# Design review: a nanobody against a Cytophagia DUF4296 protein

The target was a DUF4296 domain-containing protein from Cytophagia, and the sequence used may represent one domain of it. All structures and binding outcomes described here were computed, and none was measured.

Target sequence: MSLFILACSNEKKPERLLSEAEMTRVIIEIYINEERINRMNLRRDSAEKIFSLAKPIIFEKIGVSDTLFRESLTYYAANPVALEKIYAVVVDSLNLMEQRLTVKPEEVQ

Starting nanobody (VHH): QVQLVESGGGLVQSGDSLRLSCTASGRNFRDYLIGWYRQAPGKRRELVADITSNGKAVYADSVKGRFTISRDNTKDTVYLQMNSLKPEDTAVYYCNALDLRSGDTYWGKGTQVTVSS

A model of the two together, with the target as the first chain:
Amino acid sequence: MSLFILACSNEKKPERLLSEAEMTRVIIEIYINEERINRMNLRRDSAEKIFSLAKPIIFEKIGVSDTLFRESLTYYAANPVALEKIYAVVVDSLNLMEQRLTVKPEEVQ
Amino acid sequence: QVQLVESGGGLVQSGDSLRLSCTASGRNFRDYLIGWYRQAPGKRRELVADITSNGKAVYADSVKGRFTISRDNTKDTVYLQMNSLKPEDTAVYYCNALDLRSGDTYWGKGTQVTVSS
Repeated sequence: MSLFILACSNEKKPERLLSEAEMTRVIIEIYINEERINRMNLRRDSAEKIFSLAKPIIFEKIGVSDTLFRESLTYYAANPVALEKIYAVVVDSLNLMEQRLTVKPEEVQ
Repeated sequence: QVQLVESGGGLVQSGDSLRLSCTASGRNFRDYLIGWYRQAPGKRRELVADITSNGKAVYADSVKGRFTISRDNTKDTVYLQMNSLKPEDTAVYYCNALDLRSGDTYWGKGTQVTVSS
């Protein structure tokens, strides 16, 4: 029986970490911008290119680095209690946003 | 467009409580993720807490267990109950609204909180 396989993954906290609140705000803003790009109804290749160009702009707007965001996400993915708190707010915000968007399914410019 | 007006700041002693209010004017209050930021002299502005229209909330680690954000959609108001205040909590506190449809953000003018030792 191996008593120790990946036990230390939750103890590897980075020097700097987005708080649960900061993480939540960043995730929501990314999804809002991704939804805007998706509504352009572009081919996958074109959408992927626009996403790659938009990501630095999104991170600059939010005031965080791509590296800090990815490191924080990795930490929270390994920390289910904190992740659950983050997702409670993210999911609630996305559900509200989806309700508002679906109220007008026929109004496509 | 939403306008945000903060109130409730002041000078208190360590261990005291304060309650900040942020009242929004404008349409679609329920479409906003509302939060509090703070900025101490010489430091970056930091997010303290966010709350959805359904009352789901997240906090900065430095305030968990001491601060509580709450929301009254009938009064278009968000509150920050700040308990067990410390000198480190001294800052200008700003209300912030994120429009979940547009991604636009709106800021109040801020309210000063000063905690003496």

Residues are numbered sequentially along each chain, with no antibody numbering scheme.

The starting design sat against a largely helical surface. The target's Arg25 formed a salt bridge with the binder's Asp50 and a hydrogen bond with its Asn96, with binder Leu33 and Leu98 alongside. CDR2 covered the target's Ala21, Thr24, Val89 and Asp92, while the CDR3 backbone hydrogen-bonded to its Arg36 and Lys61. Target Arg100 lay against binder Asp31 and Arg101. A script chose the edits, and each mutant was built on the running best and compared with it.

## The rim at CDR2 and CDR3

The first mutant had tryptophan in place of Tyr59, and predicted affinity was essentially unchanged. Either ring only grazed the target's Glu20 and Ala21, so the larger one apparently found little extra surface to cover. The starting design remained the running best.

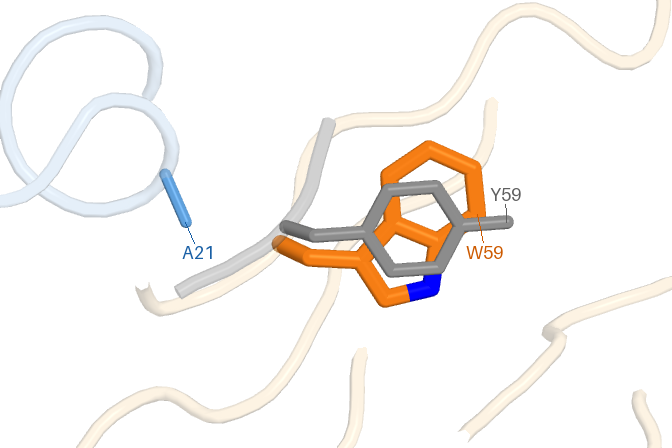
Tryptophan in place of binder Tyr59 near target Ala21, with the old side chain in gray, the new one in orange and the target residue in blue. Each close-up shows one of several predicted models, with close polar atoms joined by dashes; a bond that most other predictions lack is treated as absent in the text.

Alanine in place of Ser102 also left the modelled interaction about as strong, and was not kept. This CDR3 position hydrogen-bonded to target Arg36 through the backbone, a bond that survived removal of the serine hydroxyl. Binder Thr105 gained a hydrogen bond to target Lys61 without evident benefit.

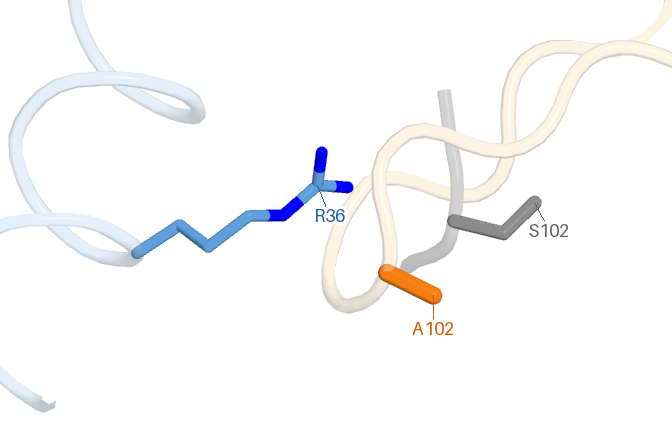
Alanine in place of binder Ser102, beside target Arg36.

## The helical face around target Arg25 and Ile32

Threonine in place of Asp31, tryptophan in place of Tyr59 and phenylalanine in place of Leu98 were together predicted to improve binding. The pose shifted, and where Leu98 had touched target Arg25 and Glu29, Phe98 lay against Glu29 and Ile32. A broad ring plausibly suits the nonpolar surface of that isoleucine. Thr31 still touched target Arg100 but lacked the old salt bridge, and Trp59 stayed peripheral.

Elsewhere, binder Leu33 reached target Ile28, while binder Thr52 lost its hydrogen bond to target Asp92. This mutant alone could not divide the credit among its edits. All three were carried forward in the new running best.

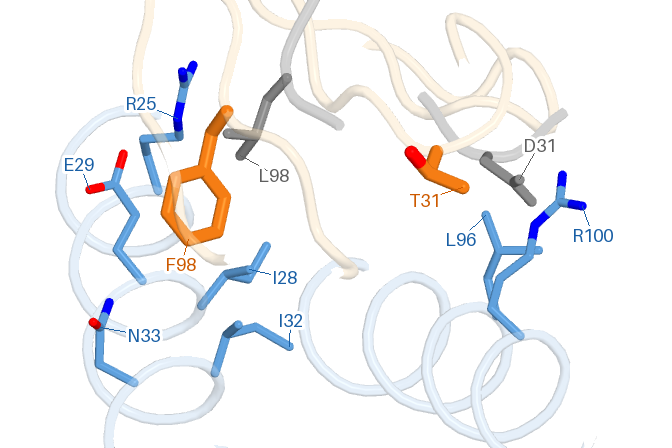
Phenylalanine in place of binder Leu98 and threonine in place of Asp31, with target Arg25, Glu29, Ile32 and Arg100.

With glutamate in place of Thr31, tyrosine in place of Lys56 and asparagine in place of Phe98, predicted affinity decreased sharply. The binder could no longer be placed reliably, so its new contacts were unknown. The edits removed both the Lys56 salt bridge to target Asp92 and the ring beside target Ile32. Either loss, or the added glutamate, could have contributed, and all three edits were dropped.

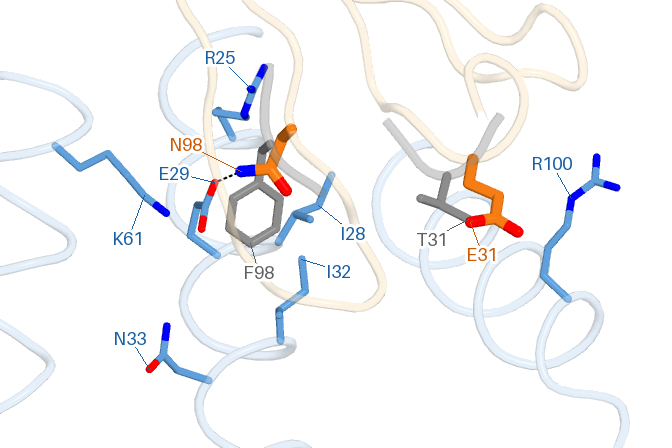
Asparagine in place of binder Phe98 and glutamate in place of Thr31, with target Glu29, Ile32 and Arg100.

Another mutant combined phenylalanine in place of Ala97, tryptophan in place of Phe98 and glycine in place of Ser102, and the modelled interaction got weaker. Trp98 spread over target Arg25 and Ile28 as well as Glu29 and Ile32, but the pose moved and binder Leu33 lost Ile28. Phe97 found no consistent partner, and Gly102 lacked the backbone bond to target Arg36. Wider contact by one residue apparently did not make up for the surrounding changes, and the running best stood.

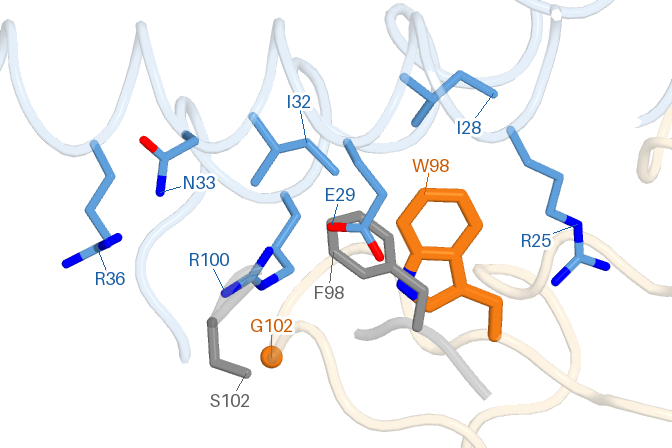
Tryptophan in place of binder Phe98 and glycine in place of Ser102, with target Arg25, Ile28, Glu29, Ile32 and Arg36.

Leucine in place of Gly35 was predicted to impair binding severely and was discarded. The glycine had been just within reach of target Arg25, and the mutant had no dependable pose. There may be no room for a bulky side chain here, either against the target or within the nanobody itself.

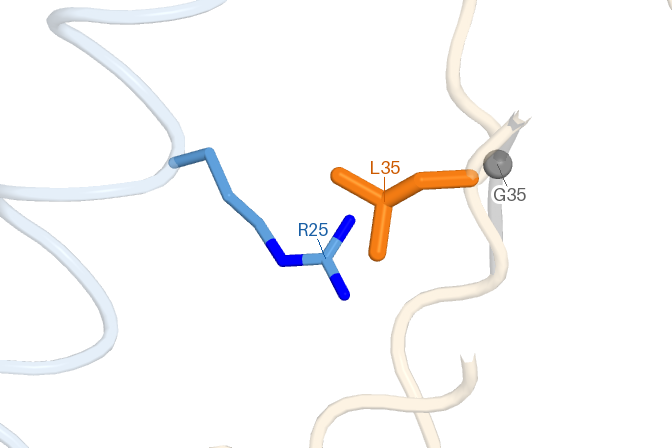
Leucine in place of binder Gly35 near target Arg25, with the mutant laid onto the earlier design's pose.

## The CDR3 tip and neighbouring CDR1

Isoleucine in place of Leu100 made no appreciable difference to predicted affinity. The side chain exchanged contact with target Ile32 for Leu96 and Met97, and binder Lys56 lost its salt bridge to target Asp92. This hydrophobic patch seemed to accept either isomer, and the running best kept leucine.

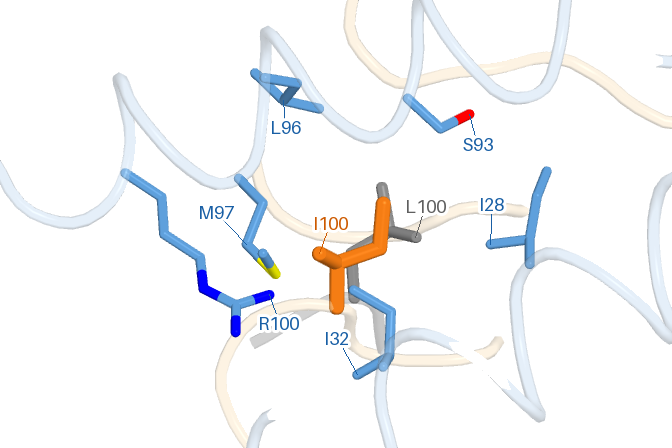
Isoleucine in place of binder Leu100, among target Ile32, Ser93, Leu96 and Met97.

The modelled interaction held steady with lysine in place of Arg30, isoleucine in place of Leu33 and asparagine in place of Gly103. Lys30 only skirted target Arg100, whose positive charge had been close to Arg30. Ile33 retained target Arg25 but lost Ile28. Asn103 met target Ile32 and Arg36 and hydrogen-bonded to Asn33, all of which the glycine had merely brushed. Gains and losses may have cancelled, or each may have been small. None of these edits was retained.

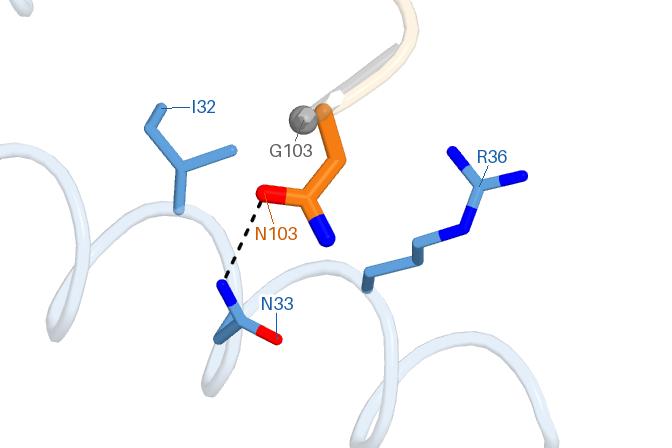
Asparagine in place of binder Gly103, with target Ile32, Asn33 and Arg36.

## The polar partners of target Arg25

Glycine in place of Asp50 left predicted affinity about the same. The salt bridge to target Arg25 disappeared, and the nanobody adopted a different pose, with Gly50 faintly contacting target Ile50 and Leu53. Because the result described another arrangement, it did not show that the bridge was dispensable in the original one. The running best kept Asp50.

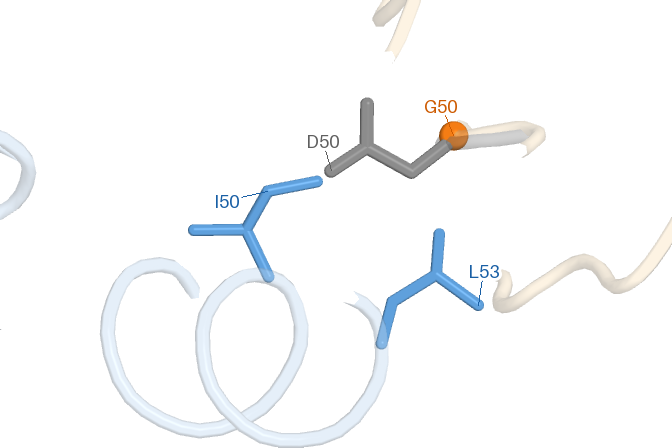
Glycine in place of binder Asp50 near target Ile50 and Leu53, with the old binder laid onto the new pose.

With glutamate in place of Asn96, the modelled interaction got stronger. The asparagine had offered target Arg25 a hydrogen bond, whereas the longer, charged glutamate made salt bridges to both Arg25 and Lys61. These presumably outweighed its closeness to the target's negatively charged Glu29. Binder Thr52 also regained its hydrogen bond to target Asp92. This mutant became the running best.

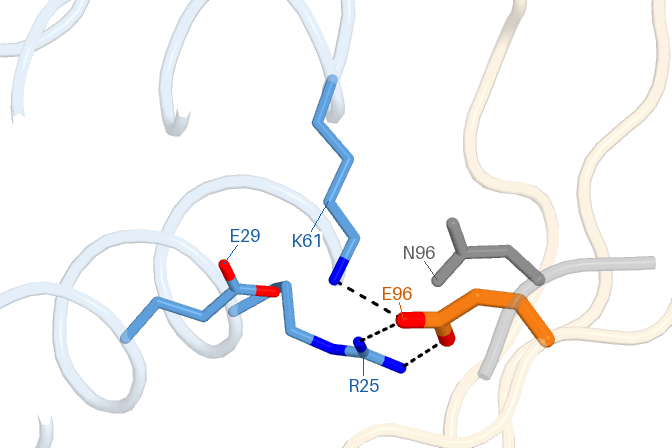
Glutamate in place of binder Asn96, with target Arg25, Glu29 and Lys61.

## The surface from target Ala21 to Ile28

Glutamine in place of Asn28, phenylalanine in place of Val58 and leucine in place of Trp59 produced a large decrease in predicted affinity. No trustworthy pose emerged, and the edits were set aside. Val58 had nestled among target Glu20, Ala21, Thr24 and Val89, while the other two positions had made little or no contact. Crowding by Phe58 was therefore a reasonable suspect, though it was not tested alone.

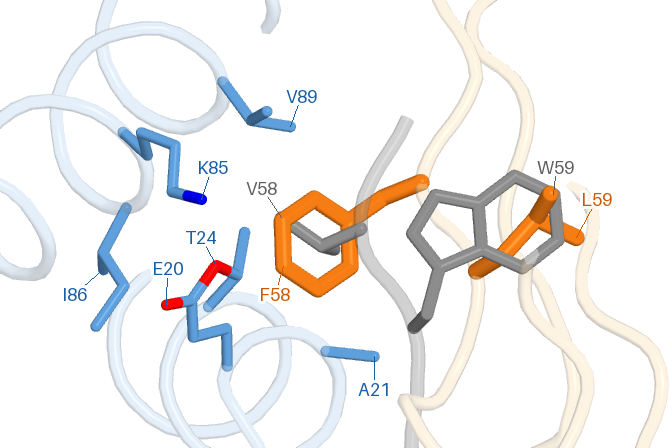
Phenylalanine in place of binder Val58 and leucine in place of Trp59, with target Glu20, Ala21, Thr24 and Val89.

A mutant carrying methionine in place of Leu33, aspartate in place of Val58 and serine in place of Arg101 had a much weaker modelled interaction. Met33 preserved the contacts with target Arg25 and Ile28. Asp58 hydrogen-bonded to the backbone of target Ala21, but lost Thr24 and Val89 and brought negative charge near Glu20. Ser101 no longer lay against target Arg100, and CDR2 lost hydrogen bonds to target Asp92. A carboxylate probably fitted the valine's site poorly, although the other edits could share the blame. The running best was unchanged.

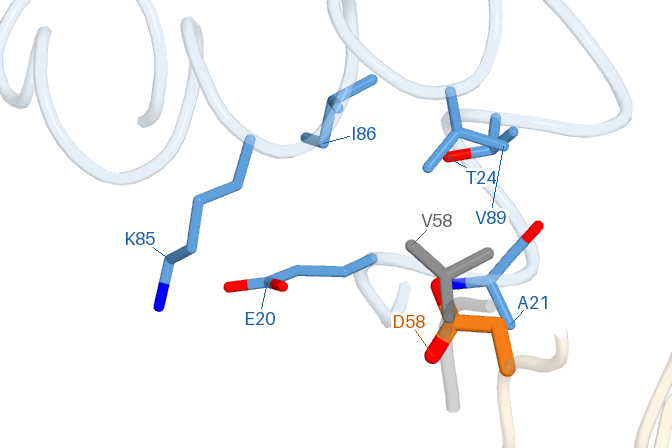
Aspartate in place of binder Val58, with target Glu20, Ala21, Thr24 and Val89.

Glycine in place of Leu33 was predicted to impair binding greatly. The leucine had rested against target Arg25 and Ile28, and without it the complex had no well-defined arrangement. Glycine likely left a gap and may also have loosened CDR1, and the edit was not kept.

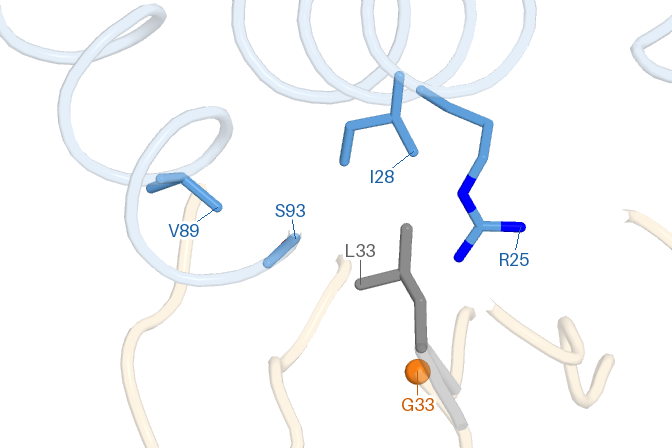
Glycine in place of binder Leu33, facing target Arg25 and Ile28.

## The helix from target Ser93 to Leu101

Tyrosine in place of Arg101 increased predicted affinity. The binder's arginine had pressed against target Arg100, bringing like charges together. Tyr101 kept that contact, extended to target Arg39 and Leu101, and made a backbone hydrogen bond to Arg39. A neutral aromatic ring can lie favourably against arginines, so both added contact and relief of repulsion may have helped. Binder Asn28 also came to touch target Arg100, and binder Thr31 gained a hydrogen bond to it. Tyr101 joined the running best.

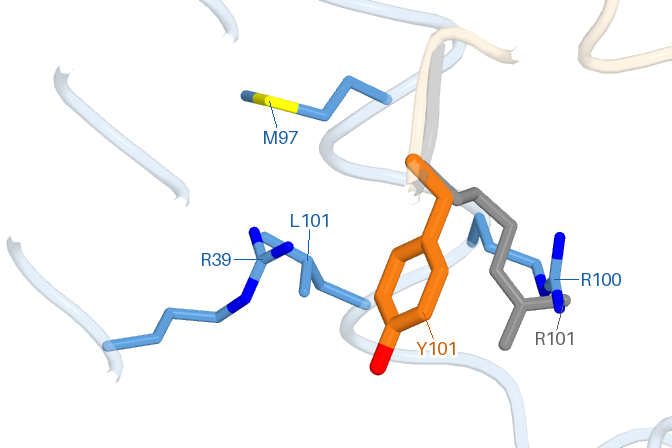
Tyrosine in place of binder Arg101, with target Arg39, Met97, Arg100 and Leu101.

When phenylalanine stood in place of Leu100, the modelled interaction got far weaker. The ring retained target Ser93 and Leu96 and reached Ile28 and Met97, but lost Ile32. The bond between binder Tyr101 and target Arg39 also disappeared, as did contact between binder Lys56 and target Val89. Since isoleucine had been tolerated, the ring's bulk or shape probably disturbed its neighbours. Leucine stayed.

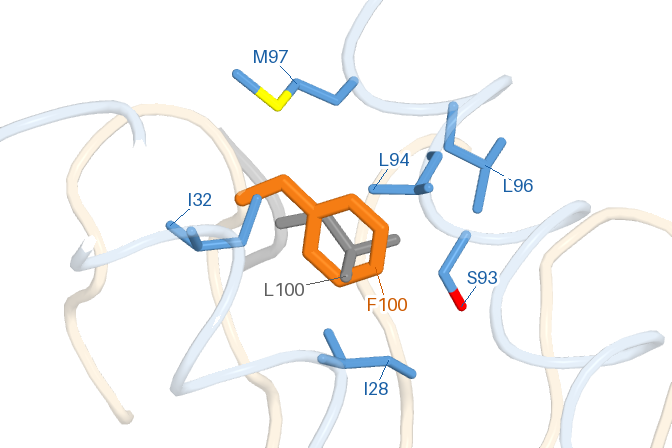
Phenylalanine in place of binder Leu100, with target Ile28, Ile32, Ser93, Leu96 and Met97.

## The loops around target Ile28, Ile32 and Asp92

Valine in place of Leu33 decreased predicted affinity steeply and was rejected. The shorter side chain touched target Arg25 but missed Ile28, CDR2 lost some contact with target Val89 and Asp92, and binder Tyr101 lost its bond to target Arg39. Missing Ile28 was unlikely to be the whole explanation, because isoleucine had also missed it in a combination that did no harm. Too little side-chain volume better fitted the results at this position.

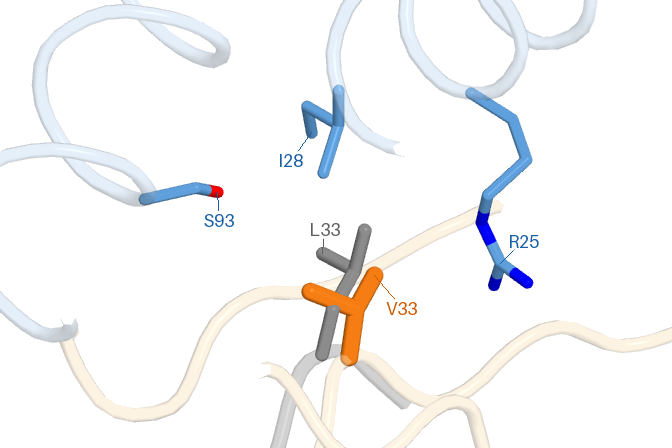
Valine in place of binder Leu33, with target Arg25, Ile28 and Ser93.

Together, valine in place of Arg27, histidine in place of Thr52 and glutamate in place of Phe98 were predicted to impair binding severely. The mutant had no reliable placement and was dropped. Previously, Arg27 had hydrogen-bonded to the backbone of target Gln109, and Thr52 to target Asp92. In that pose, Glu98 would have put a negative charge beside target Glu29 and Ile32, but its effect could not be separated from the others.

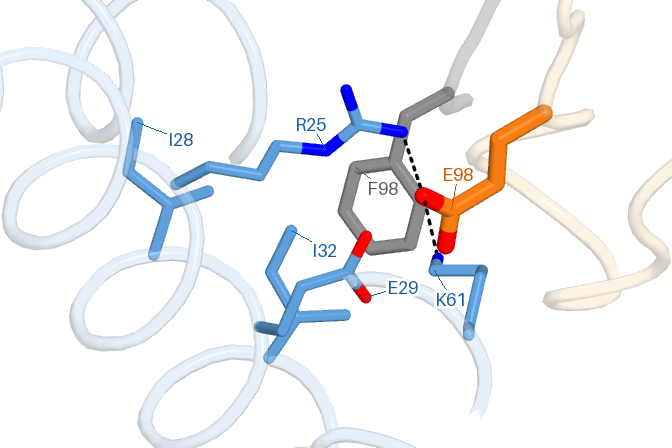
Glutamate in place of binder Phe98, with target Arg25, Glu29, Ile32 and Lys61.

Leucine in place of Phe98, a return to the starting residue, made the modelled interaction much weaker. Leucine still touched target Glu29 and Ile32 and added Arg25, so its own contacts did not explain the drop. Farther away, binder Thr105 lost target Lys61 and binder Asn28 lost target Arg100, suggesting that the ring helped seat the loops. This single edit isolated the value of Phe98 in the running best, where it remained.

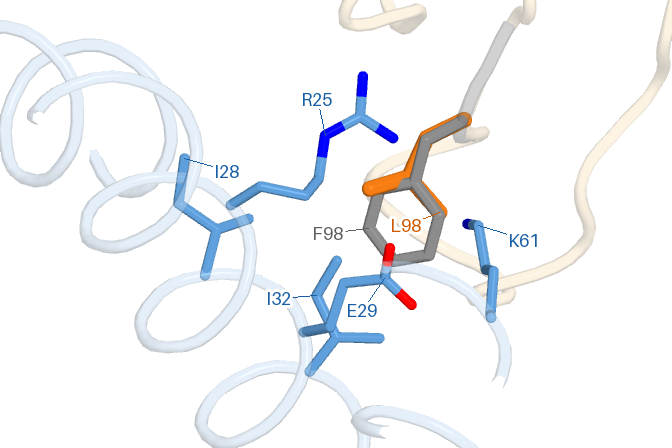
Leucine in place of binder Phe98, with target Arg25, Glu29, Ile32 and Lys61.

## The whole interface

The best design overall had threonine in place of Asp31, tryptophan in place of Tyr59, glutamate in place of Asn96, phenylalanine in place of Leu98 and tyrosine in place of Arg101. Its predicted affinity was far higher than the starting design's, and its interface was modelled with confidence.

Final sequence: QVQLVESGGGLVQSGDSLRLSCTASGRNFRTYLIGWYRQAPGKRRELVADITSNGKAVWADSVKGRFTISRDNTKDTVYLQMNSLKPEDTAVYYCEAFDLYSGDTYWGKGTQVTVSS

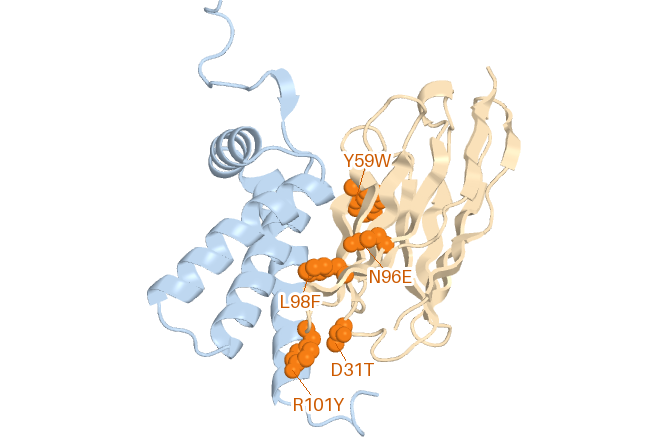
The final complex, with the target in pale blue, the binder in pale orange and the side chains that differ from the start as orange spheres.

The predictions favour a binder that meets the target's Arg25 and Lys61 with acidic residues: Glu96 bridged both, and Asp50 paired with Arg25 in this pose. They also favour phenylalanine at binder position 98, against target Glu29 and Ile32, and a neutral aromatic such as tyrosine at 101, among target Arg39, Arg100 and Leu101.

Around these, the preferred side chains are aliphatic and closely sized: leucine at binder position 33, leucine or isoleucine at 100 and, on evidence from combined edits only, valine at 58. Small polar residues at 52 and 54 supplied hydrogen bonds to target Asp92. Trp59 showed no benefit alone, and Thr31 was never tested alone.

The predictions argue against shrinking binder residues 33 or 98, adding bulk at 35 or 100, and placing positive charge at 101. More tentatively, they disfavour an aromatic or acidic residue at 58 and a polar one at 98. A side chain that touches more of the target is best judged by whether the neighbouring contacts survive.